A binder for this site has to cover a chemically mixed surface, where β-strands and their neighbouring loops set aromatic rings and small aliphatic groups among hydroxyls, amides and carboxylates. Burying the greasy parts is favorable, but any polar group covered along with them loses its water and needs a new partner. The target is a surface layer protein A domain-containing protein from Levilactobacillus brevis, and the binder is a nanobody. None of these nanobodies has been made or assayed, so every structure and binding outcome here is computed.

Target sequence: MKIKSALSMGLVLTGLIVGGFTYTNTLKAEASSWHKESPKIARGTWTDKYKYPKGAMYDVLYISKNLFVFDDNDPHLSNLKYKKVGLNAYKFKGYEFELGKTVTDSGKWYFISKHHVRVSRLGYKFNLYK

Starting nanobody: QVQLVESGGGLVQPRGSLRLSCAASGFISEDGVMSWYRQAPGKEREMVSTIYGKDGTTNYSDSVKGRFTISRDNAKNTVYLHMNSLKPEDTAVYYCNAKIEGGNPWGQGTQVTVSS

Predicted structure:
């Protein structure tokens, strides 16, 4: 498990997430509209393998229709929903099995293209490719 | 609902090889995430290897890279861990795990013991 994912420690489920995000007035209309499943642009396996030596661990984001897994259970969400929070920018929520409840993932996921996603989570930035 | 059953553990000599199997009893979509974990006596459970989705992207812990290979046979609903160049430090109970829409099941574990 890579330490650069703060959620892998299992202790960052609360305060940092709440303190890190502010919705704009344009997000008020979108806040009422969580959509079932994942957006199609998001689906696939996204990695930052290019950043690491051959054989080293790297970050993996796996998104299917109803499943969202980042690295090793950080998070693992099912019954997935998304909310559009900007142009090709999404937040995700779903049932997190380690917590036994529905949570909103702390990251804001920017799908720059169908092959490139960027996320900002708890002060870290990740660029993942498929 | 989905039950995972590991097999293939046993006693092996150093530098030996084993193949672990994890058979799923029930539907597991190609879109699931399958992992092997292990727990040695007195240690925390740690991830060993993971295979993601139907394109088969894999990830390995540093302690096993180059020696272990995870693979999936979707037709048989089975995930394998091919373990080569085994060391006494690999002695542990090995667990299969799935991250799927319907749950996060764990297998019962299979003991791997590398002698001496």
């Amino acid at each position: 498990m890579k330490i650069k994912s703060a959620l892998s420690m299992g202790l960052v489920l609360t305060g940092l997430i709440v303190g890190g995000f502010t919705y704009t007035n344009t997000l008020k209309a979108e806040a009422s509209s969580w959509h079932k499943e994942s957006p199609k642009i998001a689906r696939g396996t996204w990695t930052d393998k290019y950043k690491y030596p051959k054989g080293a661990m790297y970050d993996v984001l796996y998104i299917s229709k109803n499943l969202f897994v980042f690295d090793d259970n950080d998070p693992h969400l099912s019954n997935l929903k998304y909310k559009k929070v900007g142009l090709n920018a999404y937040k995700f929520k779903g049932y997190e099995f380690e917590l036994g409840k529905t949570v909103t993932d702390s990251g804001k996921w920017y799908f720059i293209s169908k092959h490139h996603v960027r996320v900002s989570r708890l002060g870290y930035k990740f660029n993942l490719y498929k | 609902q989905v039950q995972l059953v590991e097999s293939g553990g046993g006693l092996v000599q150093p530098r030996g090889s084993l193949r672990l199997s994890c058979a799923a009893s029930g539907f597991i979509s190609e879109d699931g995430v399958m992992s092997w974990y292990r727990q040695a006596p007195g240690k925390e459970r740690e991830m060993v290897s993971t295979i993601y989705g139907k394109d088969g992207t894999t990830n390995y812990s540093d302690s096993v890279k180059g020696r272990f290979t995870i693979s999936r046979d979707n037709a048989k609903n089975t995930v394998y861990l091919h373990m080569n160049s085994l060391k006494p430090e690999d002695t542990a109970v090995y667990y299969c795990n799935a991250k799927i829409e319907g749950g996060n099941p764990w297998g019962q574990g299979t003991q791997v013991t590398v002698s001496s």

Numbering runs sequentially along each chain, without an antibody scheme. In the starting model, the binder's CDR1 lies against target Tyr62, Ser64 and Val69, and CDR2 against Thr45, Tyr58, Val60 and Tyr62. CDR3 reaches target Asn66, Val69, Asn73, His76 and Phe97. This design is the first running best.

Introduced into this binder, Y52I is a large setback for predicted binding. The binder's Tyr52, in CDR2, rests on target Val60 and Tyr62, and with isoleucine there the complex cannot be placed reliably. Isoleucine is hydrophobic too, but shorter and β-branched, so the likely loss is the reach and flat face of the ring.

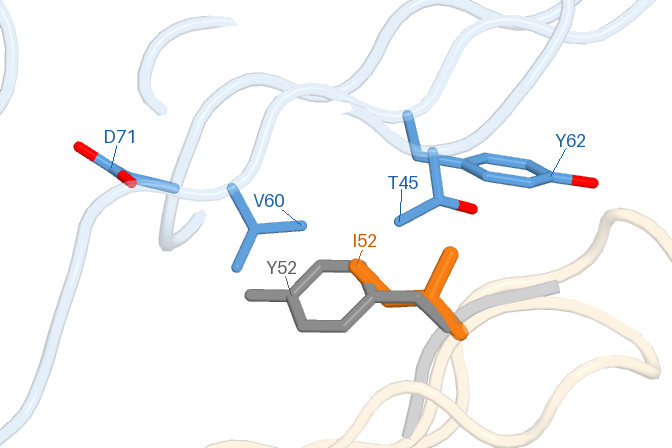
Y52I laid onto the earlier pose near target Thr45, Val60, Tyr62 and Asp71, with the old side chain gray, the new one orange and target residues blue. In every panel, a dashed line is a polar contact in that particular model; the text follows the consensus of the predictions, so the two can differ.

It seems from the model that the T57K variant binds the target more strongly than the running best. The binder's Thr57, in CDR2, simply leans on target Thr45, whereas lysine keeps that contact and adds a hydrogen bond to the Thr45 backbone. A long, flexible donor plausibly reaches a carbonyl that threonine cannot. The rest of the binder adjusts as well: Tyr52 now meets target Thr45, and the Ile100 backbone bonds to target His76. Against that, binder Asp31 gives up its backbone bond to target Tyr62 and its contact with Ser64, and binder Met47 leaves target Asp72. T57K is carried forward.

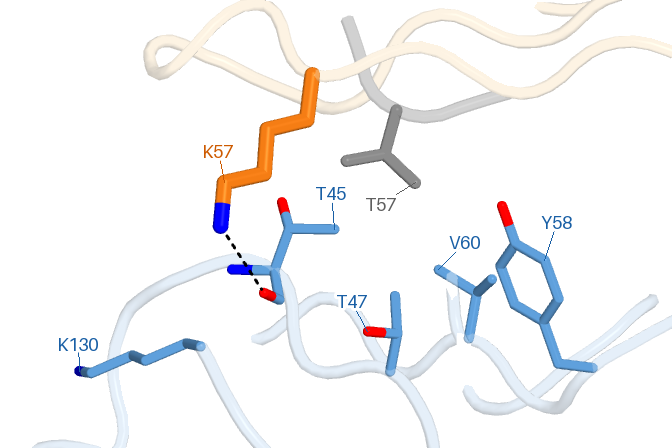
T57K with target Thr45, Thr47, Tyr58, Val60 and Lys130.

With D55E, binding to the target holds steady, per the model. The binder's Asp55, in CDR2, hydrogen-bonds to target Thr45, while the longer glutamate finds no lasting partner. That bond is apparently worth little, as is common when water competes for the same groups. The running best is unchanged.

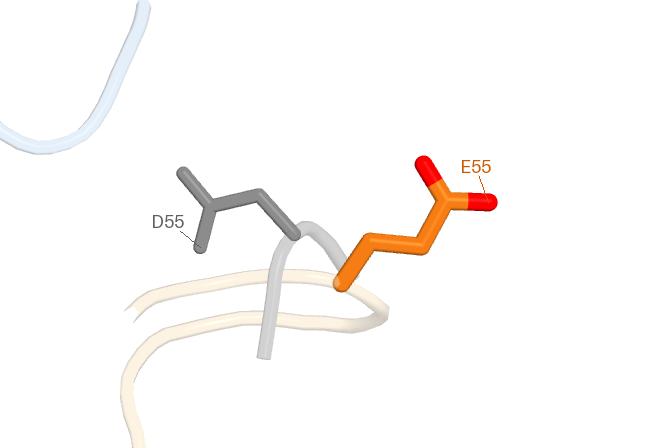
D55E, with the old binder laid onto the new pose and no target residue close enough to be drawn.

After G53A and D55H together, the predicted affinity is much lower. In CDR2, Gly53 only grazes target Tyr62 and Asp55 bonds to target Thr45; neither replacement keeps a stable contact, and the nanobody docks differently. Since D55E loses the same bond harmlessly, that loss is an unlikely explanation. The loop may need glycine's backbone freedom, or histidine may fit badly, and this pair cannot tell us which.

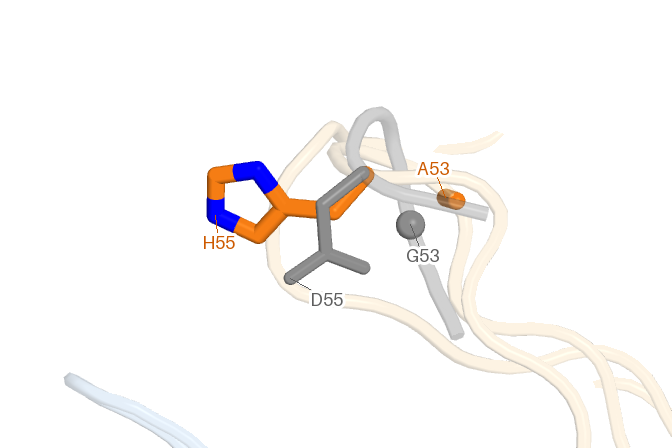
G53A and D55H, with the old binder laid onto the new pose and no target residue near enough to show.

The variant with I100W and G102R, both in CDR3, is predicted to leave this binder about as able to bind the target. Position 100 bonds to target His76 through its backbone, which tryptophan does just as isoleucine did. Gly102 brushes target Ser78 and Phe97, and arginine brushes only Phe97. Backbone bonds appear from binder Asp31 to target Tyr62 and from binder Glu101 to target Ser78, without net benefit. Both large side chains seem to be accommodated while finding little to grip, and neither is kept.

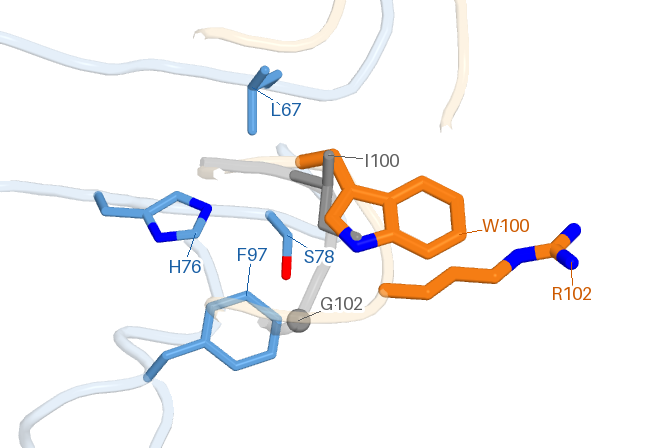
I100W and G102R with target Leu67, His76, Ser78 and Phe97.

Introduced together, D31T and K99N are a severe setback for modelled binding. In the running best, Asp31 of CDR1 still has a hydrogen bond to target Tyr62, and Lys99 of CDR3 lies across target Val69, Asn73 and His76. The variant yields no trustworthy pose. Both side chains had contacts to lose, so this variant alone cannot apportion the damage.

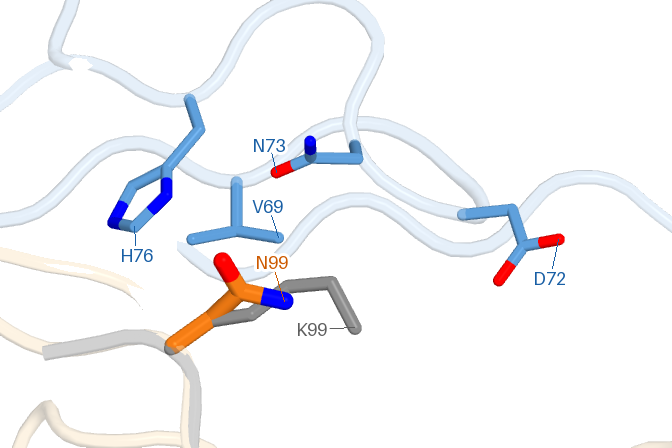
K99N laid onto the earlier pose beside target Val69, Asp72, Asn73 and His76.

The variant combining G53R and G103H is expected to bind far less strongly than the running best. The binder's Gly53 just touches target Tyr62, and Gly103, in CDR3, just touches target His76. With both replaced, no dependable docking emerges. A glycine with few contacts can still matter, by permitting a tight turn or leaving room for close approach, and either bulky newcomer could spoil that.

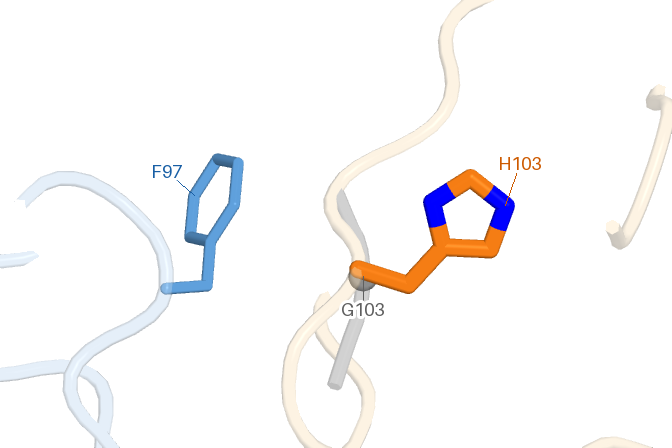
G103H laid onto the earlier pose, with target Phe97.

With G32K and N59S, binding drops steeply, per the model. At position 32 in CDR1, lysine skims target Leu67 much as glycine did. At position 59 in CDR2, asparagine lightly touches target Tyr58 and Val60, and the shorter serine touches only Val60. These small contact changes do not account for so large a fall.

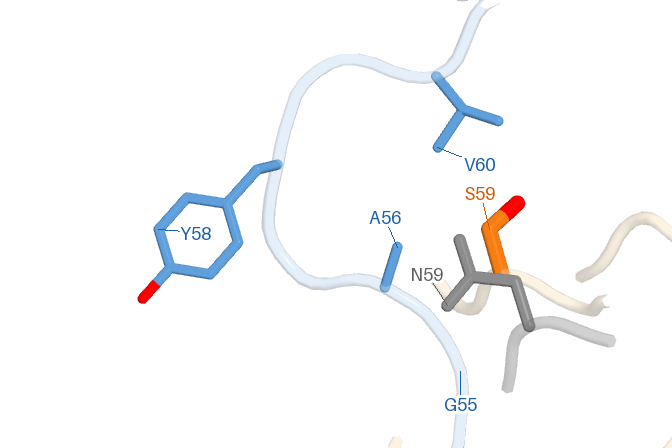
N59S with target Gly55, Ala56, Tyr58 and Val60.

After Y52V and G102L, the computed affinity is lower. Where the binder's Tyr52 sits firmly on target Thr45, Val60 and Tyr62, valine makes only glancing contact with Thr45, Tyr62, Ile63 and Ser64. The pose shifts, and binder Lys99 loses target Asn73. Leucine at 102 trades glycine's faint contacts with target Ser78 and Phe97 for packing on target Tyr95. The result fits a need for the ring at 52, though the two effects cannot be separated, and the running best stands.

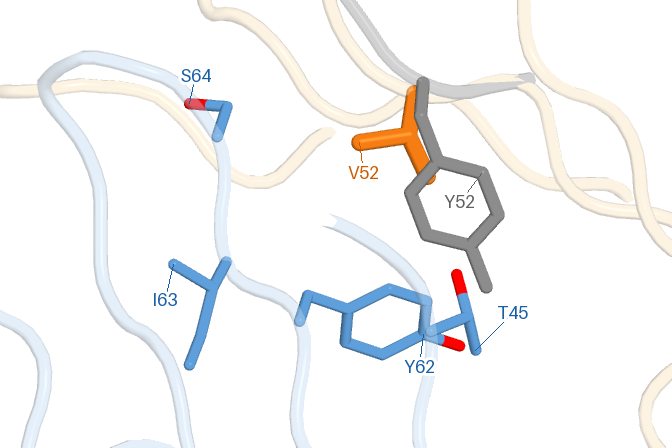
Y52V, with the old binder laid onto the new pose near target Thr45, Tyr62, Ile63 and Ser64.

The variant with Y52L and G103A is predicted to leave this binder much less able to bind the target. It removes the ring that covers target Thr45, Val60 and Tyr62, and adds a methyl group where the binder's Gly103 approaches target His76. The model cannot settle on a complex. Leucine may be as poor a stand-in for tyrosine as isoleucine, but the alanine could contribute too.

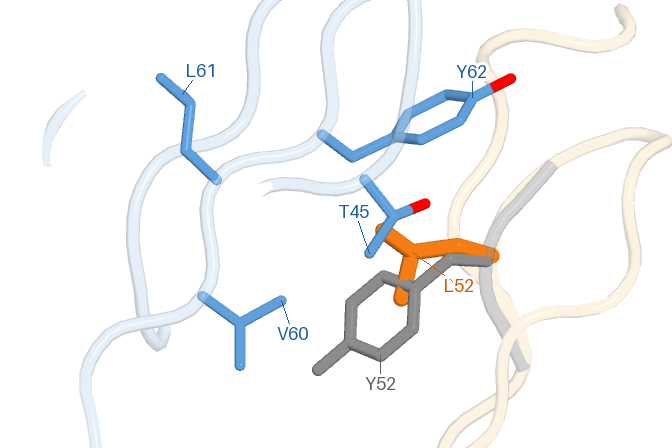
Y52L laid onto the earlier pose by target Thr45, Val60, Leu61 and Tyr62.

Introduced into this binder, D31E with D55E is a neutral change for predicted binding. Glu31 bonds to target Tyr62 through its own backbone and rests on target Ser64, replacing the bond that aspartate made to Tyr62. Glu55 again lets go of target Thr45, while binder Asn59 gains a hydrogen bond to target Asp71. Both acids can evidently be lengthened, with polar contacts exchanged at little net cost. The pair is not carried forward.

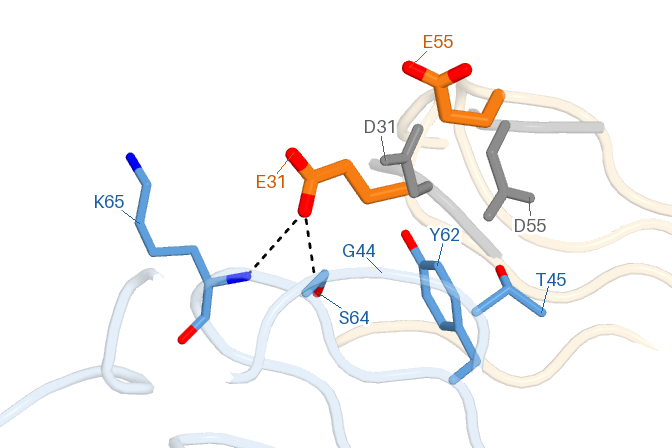
D31E and D55E with target Gly44, Thr45, Tyr62, Ser64 and Lys65.

It seems from the calculation that the K99N variant binds far less strongly than the running best. On its own, this mutation is enough to leave the docking unresolved, so the earlier double variant need not implicate D31T. The binder's Lys99 spans target Val69, Asn73 and His76, presumably using its methylene chain as a packing surface, and its charge may suit the nearby target Asp72. Asparagine offers neither the length nor the charge.

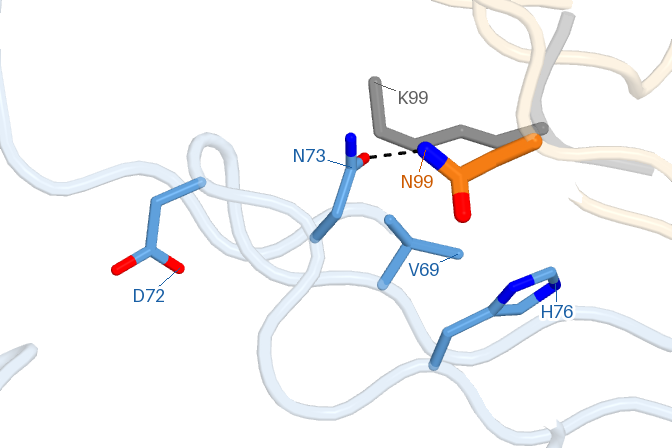
K99N with target Val69, Asp72, Asn73 and His76.

With Y52D and E101M, binding falls sharply, per the model, and no credible pose remains. Aspartate puts a short, charged group where the binder's Tyr52 covered target Thr45, Val60 and Tyr62, a poor chemical match for a largely nonpolar patch. Methionine replaces Glu101, which lies against target Asn66 from CDR3. The loss of the ring could explain everything, so we learn little about methionine.

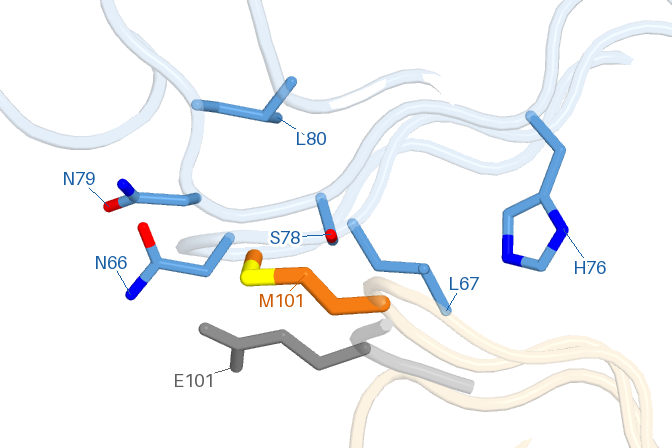
E101M laid onto the earlier pose among target Asn66, Leu67, His76, Ser78, Asn79 and Leu80.

After Y52I, this time in the binder carrying Lys57, the predicted affinity is again much lower. Isoleucine leaves the patch formed by target Thr45, Val60 and Tyr62 and meets target Gly44 in a shifted pose. Binder Val33 loses target Val69, and binder Asp55 and Lys57 both lose target Thr45. This suggests that the tyrosine holds its neighbours in register as well as making contacts of its own.

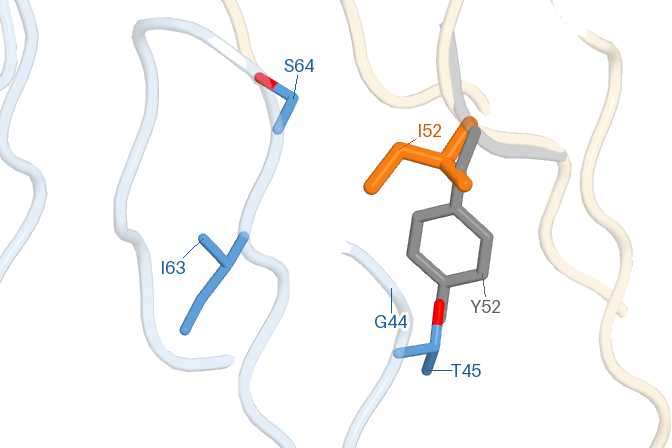
Y52I, with the old binder laid onto the new pose near target Gly44, Thr45, Ile63 and Ser64.

The variant with E101N and G102S is predicted to leave this binder better able to bind the target. Glu101 lay against target Asn66, whereas Asn101 settles on target Ser78 and hydrogen-bonds to the backbone of Asn79. A neutral amide can both donate and accept, and is cheaper to desolvate than a carboxylate, which may suit this polar stretch. Ser102 only brushes target Phe97. The new contacts point toward the asparagine, but neither mutation is tested alone, and both join the running best.

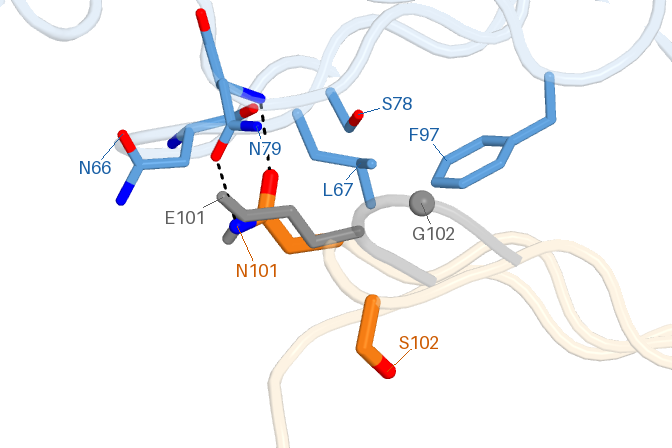
E101N and G102S with target Asn66, Leu67, Ser78, Asn79 and Phe97.

Introduced into this binder, I28K with D55E is an improvement for predicted binding. Position 28, in CDR1, has no persistent target contact as either residue, and position 55 now only grazes target Thr45 with either acid. The changes lie elsewhere: binder Tyr52 gains packing and a hydrogen bond with target Asp71, while binder Asp31 loses its bond to target Tyr62. D55E was neutral earlier, but on a different background, so the gain cannot be assigned to I28K. Any effect looks indirect, and both mutations are kept.

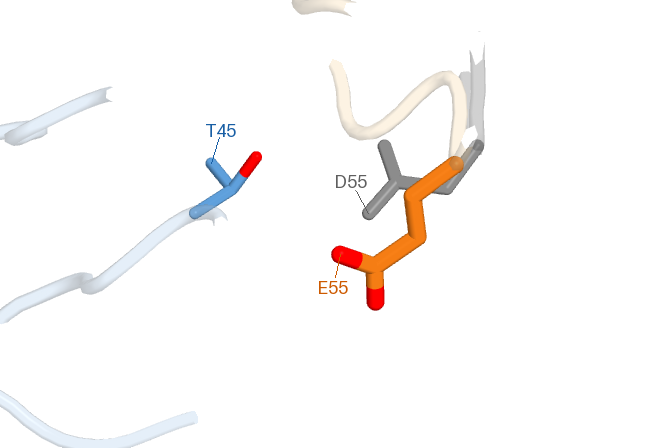
D55E with target Thr45.

The best design overall therefore carries I28K, D55E, T57K, E101N and G102S. It is predicted to bind far better than the starting nanobody, and its interface is modelled with confidence.

Final nanobody: QVQLVESGGGLVQPRGSLRLSCAASGFKSEDGVMSWYRQAPGKEREMVSTIYGKEGKTNYSDSVKGRFTISRDNAKNTVYLHMNSLKPEDTAVYYCNAKINSGNPWGQGTQVTVSS

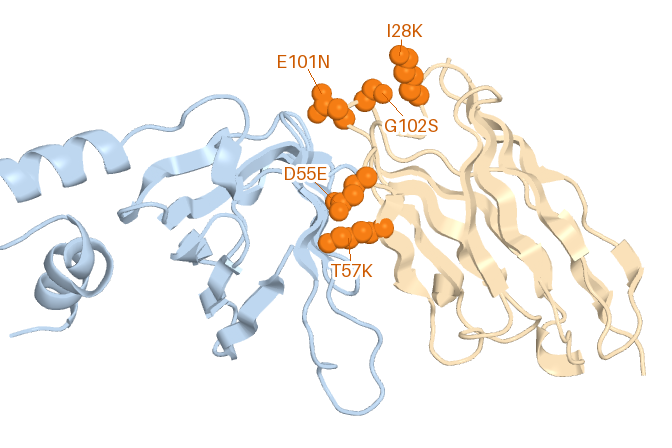
The whole final complex, with the target pale blue, the binder pale orange and the side chains that differ from the start as orange spheres.

For this target, the predictions favor a binder built around Tyr52 and Lys99. Position 52 wants tyrosine, whose ring covers target Thr45, Val60 and Tyr62 and whose hydroxyl is the likely partner for Asp71; other aromatics are untested. Position 99 wants a long side chain such as lysine, lying across target Val69 and His76. Around these, the models favor polar groups that reach the target's backbone: Lys57 to Thr45, Asn59 to Tyr58, and Asn101, introduced with Ser102, to Asn79. Binder Val33 on target Tyr62 and Val69, Met47 on target Met57, and Asn104 on target His76 and Phe97 complete the packing, though none is varied here.

Binder positions 31, 55, 100 and 102 tolerate some substitution, although extra bulk at 100 and 102 brings no predicted gain. The changes to avoid are aliphatic or acidic residues at 52 and a short amide at 99. The binder's glycines at 32, 53 and 103, and its Asn59, are also best left alone, with the caution that each was changed only alongside another mutation.